Heavy and light chain variants of an antibody against a FeoA-like domain

The target is the ferrous iron transporter FeoA-like domain-containing protein, a bacterial protein.

Target sequence: MKELNLLQAELGRNFVIEKIDLDKESKLRLHTMGIHARNIYVKTGGNSASPVLISNVSNMSTPIALGQNLASNIYISYIHAPH

Starting antibody, heavy then light chain, each numbered sequentially: VH: QVQLVQSGAEVKETGESLNISCKVSGNSITLLPISWVRQMPGNGLEWMGRIFPVLSETNYRPSFQGHVTISADKSTSTAYLQWRSLKASDTAMYYCARQYDESDGGGPGSDGLAIWGQGTMVTVSS VL: EIVMTQSPLTLPVTPGAPASISCRSSQSRLDSSGNPDLDWYLQKPGQSPQLLIYLDVVRASGVPDRFSGSGSGTDFTLKISRVEAEDVGVYYCMQDDETLDFGQGTRLEIK

The structures and outcomes described here are all computed, not measured, so real binding could turn out differently.

1. How does a variant with R to K at position 50 of the heavy chain (CDR-H2) and D to L at position 37 of the light chain (CDR-L1) alter the interaction with the target? It is predicted to be greatly diminished, and the starting antibody remains the incumbent. Heavy R50 sits near the target's R38, a like charge that K would keep. Light D37 forms salt bridges with the target's K24 and K27, which L cannot do. Losing that negative charge probably hurts, but the variant has no reliable predicted placement, so its new contacts can't be read.

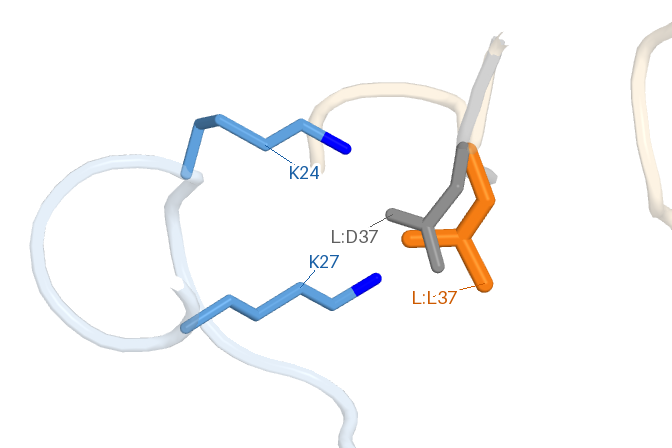
Light D37L, with the variant laid onto the earlier design's pose, near target K24 and K27; the old side chain is gray, the new one orange and the target blue. These views use one predicted model apiece and draw its polar contacts as dashes; the text counts only contacts that most of the models share.

2. Are F to N at heavy position 52 (CDR-H2), Y to F at light position 54 (framework) and D to Q at light position 56 (CDR-L2) favourable or unfavourable for binding? Together they are predicted to be unfavourable, so the incumbent stays. Heavy F52 packs against the target's V16 and R38, while N52 only grazes V16. Light F54 still packs on H31 but loses Y54's hydrogen bond to it. Light D56 has a salt bridge with K24, and Q56 makes only slight contact there. Swapping a charged partner for a neutral one may be part of the cost, though three replacements share it.

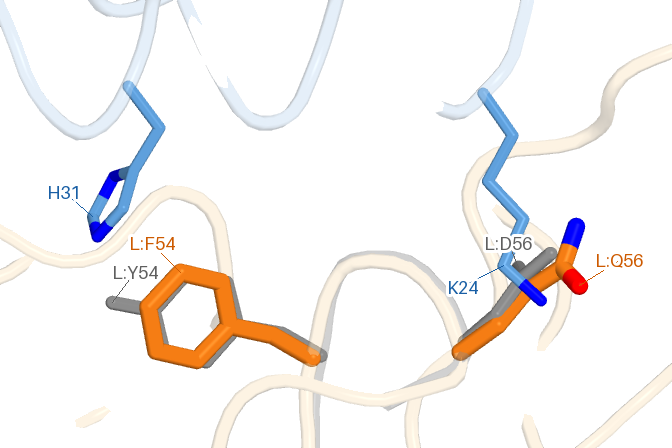
Light Y54F and D56Q beside target H31 and K24.

3. If the incumbent carried D to Q at heavy position 111 (CDR-H3) and, again, D to Q at light position 56, would its binding get stronger? No, it is predicted to weaken considerably, and the incumbent is kept. Heavy D111 hydrogen-bonds to the target's H36 and packs on it; light D56 pairs with K24. Both replacements remove a negative charge, which may matter beside a lysine, but the model is not confident where this variant sits. Its contacts therefore can't show which replacement does the harm.

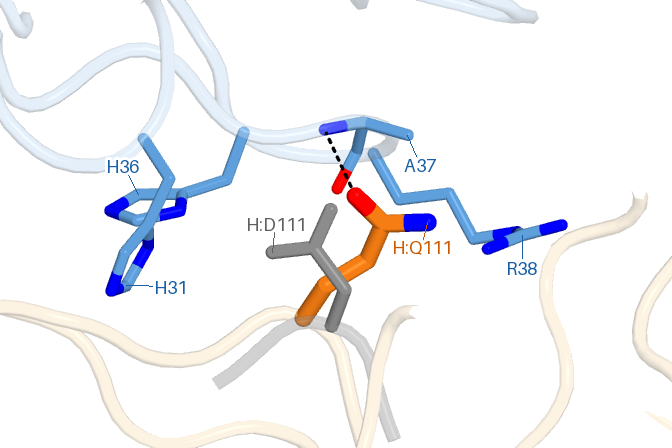
Heavy D111Q near target H31, H36, A37 and R38.

4. Please excuse the basic question, but what do F to L at heavy position 52 and D to A at heavy position 111 do to affinity? They are predicted to leave it about where it was, and the incumbent is retained. L52 has no lasting contact with the target, and A111 only brushes R38, so the packing and hydrogen bond at H36 are gone. In their place, heavy R50 packs on R38, and heavy Q99 and D101 hydrogen-bond to N39. These gains may offset the losses.

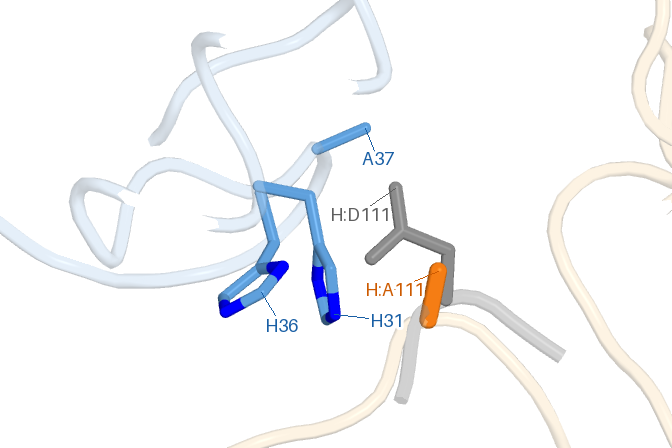
Heavy D111A near target H31, H36 and A37.

5. Do F to L at heavy position 52, E to D at heavy position 102 (CDR-H3) and L to G at light position 100 (CDR-L3) improve complementarity with the target? No, binding is predicted to be much the same, so the incumbent continues. L52 keeps only a slight touch on V16. Heavy E102 and D102 both make light contact with H36 and N59, and light position 100 has no steady contact before or after. Heavy R50 now packs on R38, and the backbone of light D97 hydrogen-bonds to R38. That E102D keeps the same charge may explain why so little changes there.

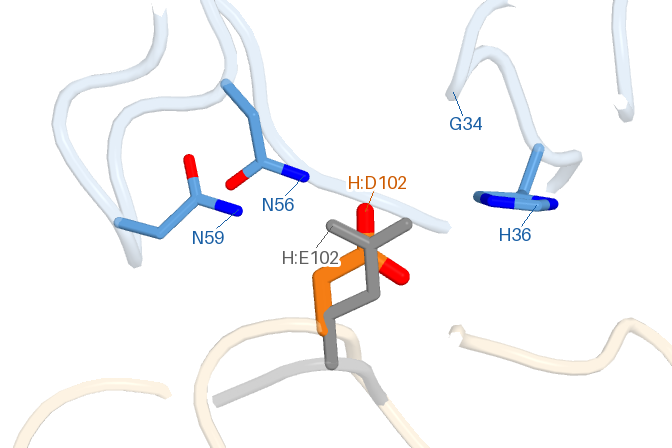
Heavy E102D near target G34, H36, N56 and N59.

6. Sorry to bother you, but are S to T at heavy position 110 (CDR-H3) and S to K at light position 33 (CDR-L1) favourable changes? Yes, the pair is predicted to be favourable, and this variant becomes the incumbent. Heavy position 110 has no steady contact either way. Light S33 merely brushes the target's K19, whereas K33 packs on D21 and hydrogen-bonds to N73. A positive side chain beside an acidic residue is a plausible source of the gain, although light N35 loses its side-chain hydrogen bond to the backbone of L22.

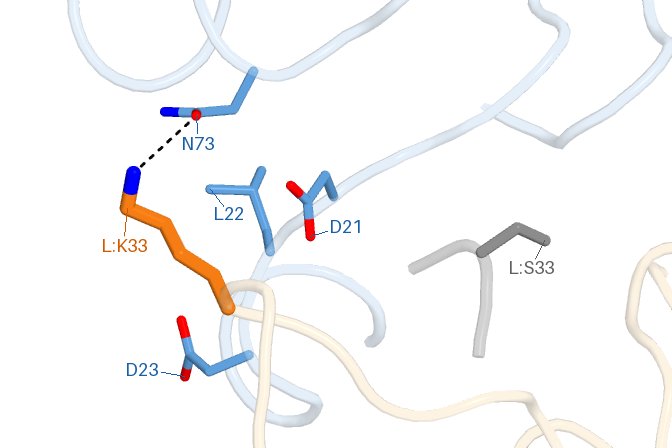
Light S33K, with the old binder laid onto the new pose, near target D21, L22, D23 and N73.

7. How do L to S at light position 55 and D to T at light position 56, neighbours in CDR-L2, alter the interaction? It is predicted to be greatly diminished, and the incumbent holds. L55 packs on the target's L28 and H31, while S55 just touches N59. D56 gives up its salt bridge with K24, and T56 finds no steady partner. The whole antibody also settles differently on the target. Losing a greasy side chain and a charged one together probably loosens this edge, but the two effects can't be separated.

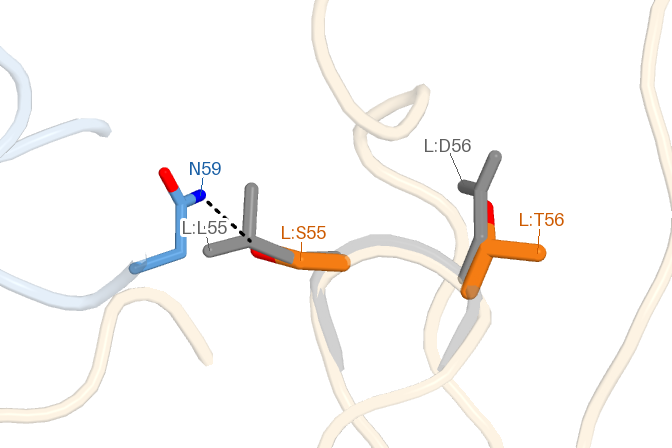
Light L55S and D56T, with the old binder laid onto the new pose, near target N59.

8. Are Y to L at light position 54 and L to M at light position 55 favourable or unfavourable? They are predicted to be strongly unfavourable, so the incumbent stays in place. M55 still packs on L28 and H31 and adds K27. L54, however, only skims H31, where Y54 both packs and hydrogen-bonds. The loss of Y54's aromatic, polar side chain is the likelier problem. Further off, heavy D111 loses its hydrogen bond to H36 and heavy V54 its packing on I40.

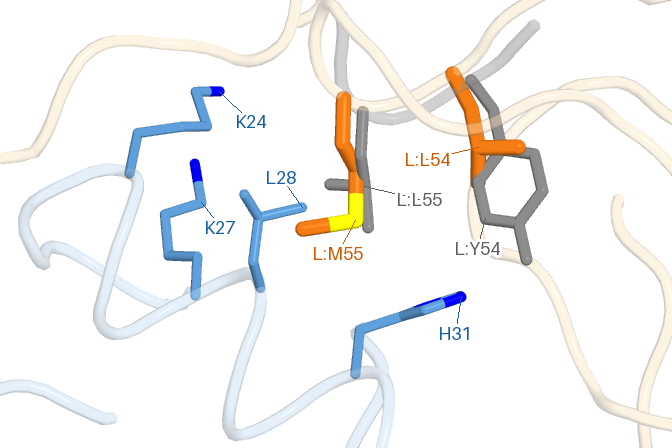
Light Y54L and L55M near target K24, K27, L28 and H31.

9. If the incumbent carried L to I at heavy position 32 (CDR-H1), R to N at heavy position 50 and F to R at heavy position 52, would its binding get stronger? No, it is predicted to become much weaker, and the incumbent is unchanged. L32 packs on the target's N39, but I32 has no steady contact, nor does N50. R52 places a positive charge near R38, where F52 had packed. That repulsion may contribute. Heavy V54 and L55 also lose packing on I40, I79 and V16.

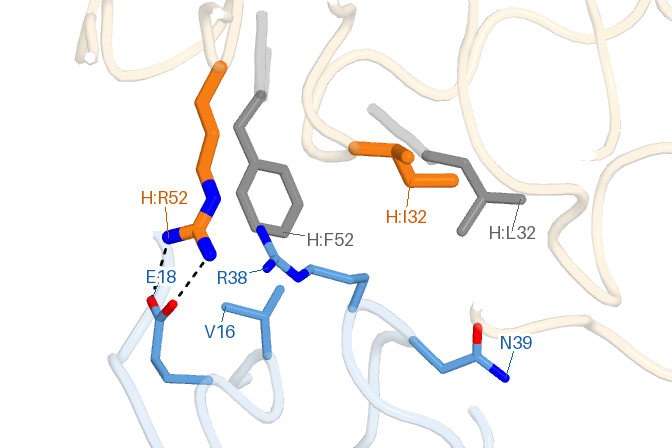
Heavy L32I and F52R near target V16, E18, R38 and N39.

10. Please excuse another basic question, but what do T to S at heavy position 30 (CDR-H1) and L to I at light position 55 do to affinity? They are predicted to leave it essentially alone, and the incumbent is kept. Heavy position 30 lacks steady contact in both forms. Light I55 packs on L28 and H31 just as L55 does, which fits a swap between two greasy side chains of equal size.

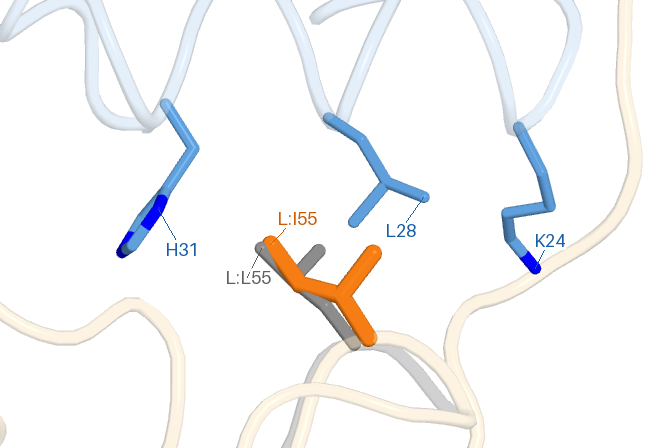
Light L55I near target K24, L28 and H31.

11. Do G to E at heavy position 109 (CDR-H3), V to I at light position 57 (CDR-L2) and D to S at light position 96 (CDR-L3) improve complementarity? No, binding is predicted to worsen greatly, so the incumbent remains. Heavy G109 lies lightly against H31 and H36, light V57 packs on L28, and light D96 has a salt bridge with R38. S96 cannot keep that charge pairing, and E109 is far bulkier than G; either might hurt. With no trustworthy placement for the variant, the cause stays open.

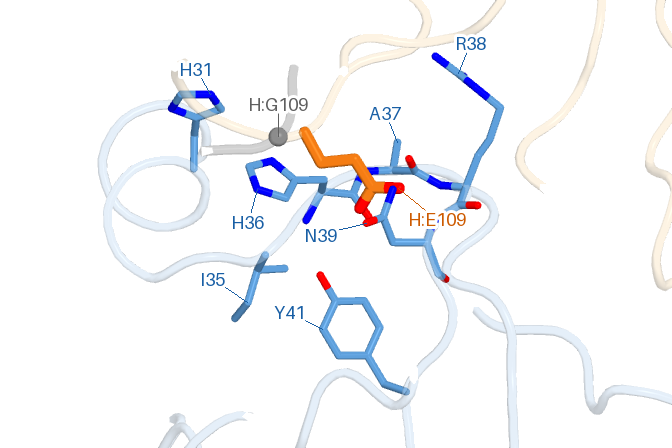
Heavy G109E, with the variant laid onto the earlier design's pose, near target H31, I35, H36, A37, R38, N39 and Y41.

12. Could you say whether F to H at heavy position 52 and D to L at heavy position 101 (CDR-H3) are favourable changes? Yes, they are predicted to be favourable together, and this variant takes over as the incumbent. H52 still packs on V16, adds I40, and its side chain hydrogen-bonds to the backbone of R38. L101 packs on S58, where D101 had only light contact with N39 and S58. H, both aromatic and polar, may suit this spot because it can pack and hydrogen-bond at once.

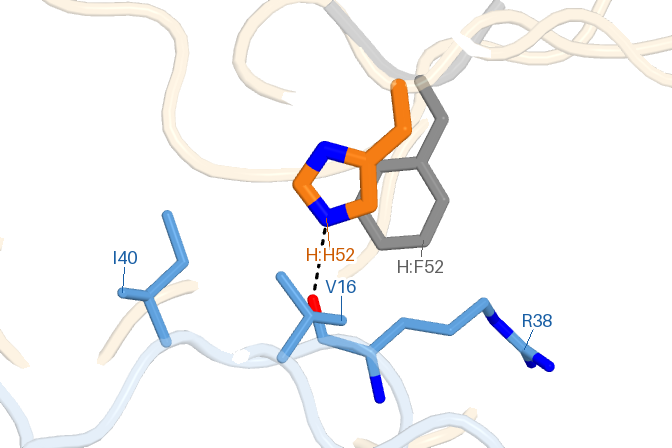
Heavy F52H near target V16, R38 and I40.

13. How do H back to F at heavy position 52 and E to D at heavy position 102 alter the interaction? It is predicted to be diminished, and the incumbent stands. F52 packs on V16 and R38 again, but the hydrogen bond to R38's backbone and the packing on I40 are gone. D102 loses E102's hydrogen bond to N59, and heavy D111 loses one to the backbone of A37. Fewer polar contacts may account for the drop, without showing which replacement matters more.

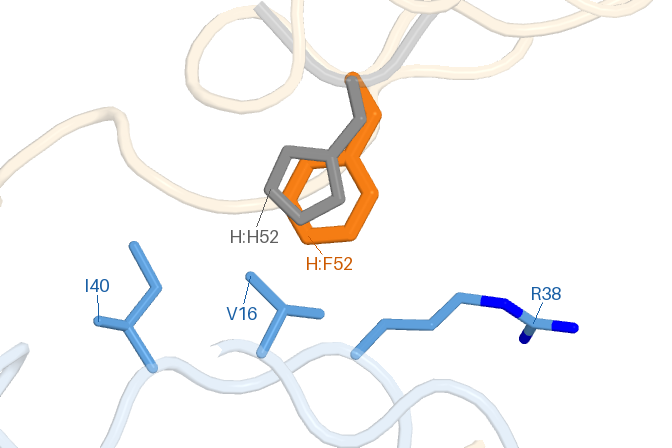
Heavy H52F near target V16, R38 and I40.

14. Are E to R at heavy position 57 (CDR-H2), Y to R at heavy position 100 (CDR-H3) and G to S at light position 34 (CDR-L1) favourable or unfavourable? Together they are predicted to be favourable, and the variant becomes the incumbent. Heavy E57 faces the target's E18, like against like; R57 forms a salt bridge with it instead. Heavy position 100 has no steady contact before or after. Light S34 packs on D21 and its side chain hydrogen-bonds to the backbone of I20, where G34 barely met D21. Turning repulsion into attraction at E18 is a reasonable explanation, though S34 may share the credit.

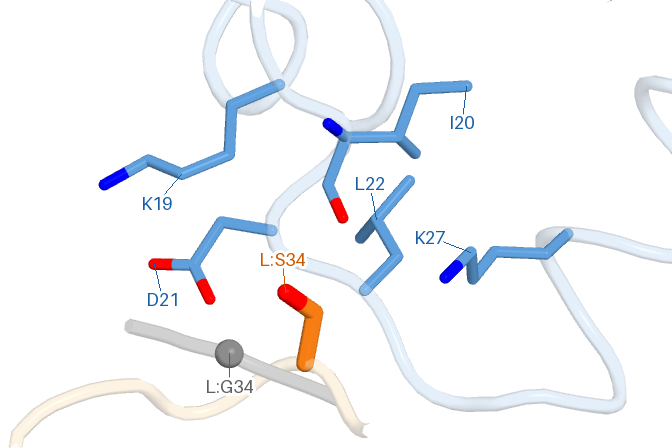
Light G34S near target K19, I20, D21, L22 and K27.

15. If the incumbent carried L to I at heavy position 55 (CDR-H2), D to E at heavy position 111 and K to M at light position 33, would its binding get stronger? No, it is predicted to stay about the same, and the incumbent is retained. I55 packs on V16 and I79 as L55 does. E111 keeps a hydrogen bond to H36 and adds one to H31, but loses D111's contacts with A37 and R38. M33 gives up the salt bridge with D21 and packs on K19. Light N35 and P36 gain hydrogen bonds to L22 and K24, which may compensate.

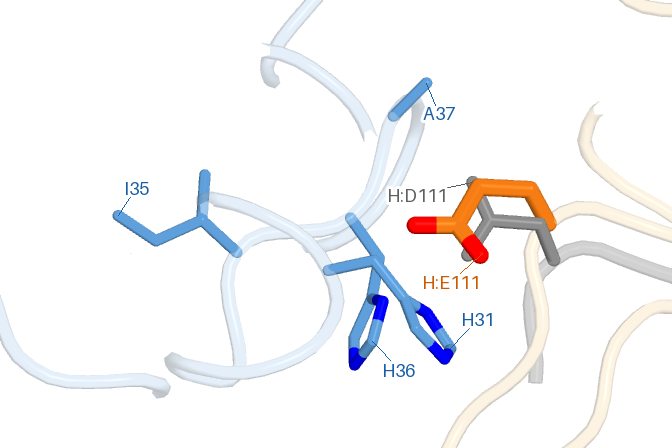
Heavy D111E near target H31, I35, H36 and A37.

The best design overall is therefore the variant from paragraph 14, predicted to bind far better than the starting antibody: VH: QVQLVQSGAEVKETGESLNISCKVSGNSITLLPISWVRQMPGNGLEWMGRIHPVLSRTNYRPSFQGHVTISADKSTSTAYLQWRSLKASDTAMYYCARQRLESDGGGPGTDGLAIWGQGTMVTVSS VL: EIVMTQSPLTLPVTPGAPASISCRSSQSRLDSKSNPDLDWYLQKPGQSPQLLIYLDVVRASGVPDRFSGSGSGTDFTLKISRVEAEDVGVYYCMQDDETLDFGQGTRLEIK

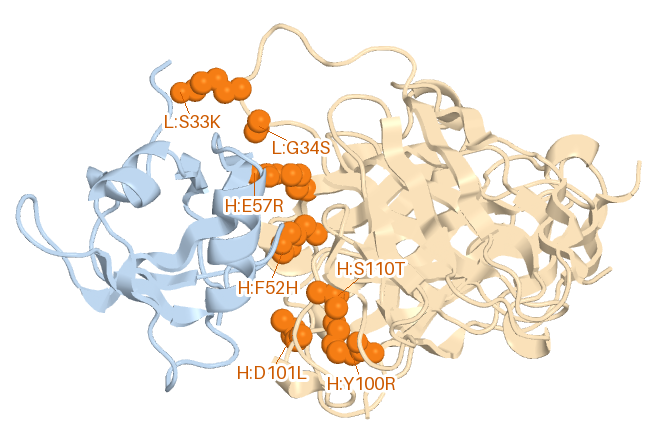
The whole final complex, with the target pale blue, the binder pale orange and the side chains that differ from the start shown as orange spheres.

What does this target want from a binder? The predictions favor charges that answer its own. Light D37, D56 and D96 face K24, K27 and R38, and every variant removing one of these acids fares worse, though always alongside other replacements. Heavy R57 suits E18 better than E does. Light K33 appears in a better variant, yet M33 holds level in another, so its charge may not be essential.

Greasy contacts matter too. Light position 55 accepts L or I against L28 and H31; S and M appear only in much weaker variants. Light Y54 is best left alone beside H31. Heavy position 52 favors H, tolerates F or L less well, and does poorly in variants with N or R. Heavy D111 looks replaceable by A or E, while its Q variant also lost light D56.

The things to avoid are positive charge at heavy position 52 near R38, negative charge at heavy position 57 near E18, and, more tentatively, bulk at heavy G109. Heavy R50 is a puzzle: it sits near R38 with the same charge, yet both variants that replace it are much weaker, and the contacts don't explain why.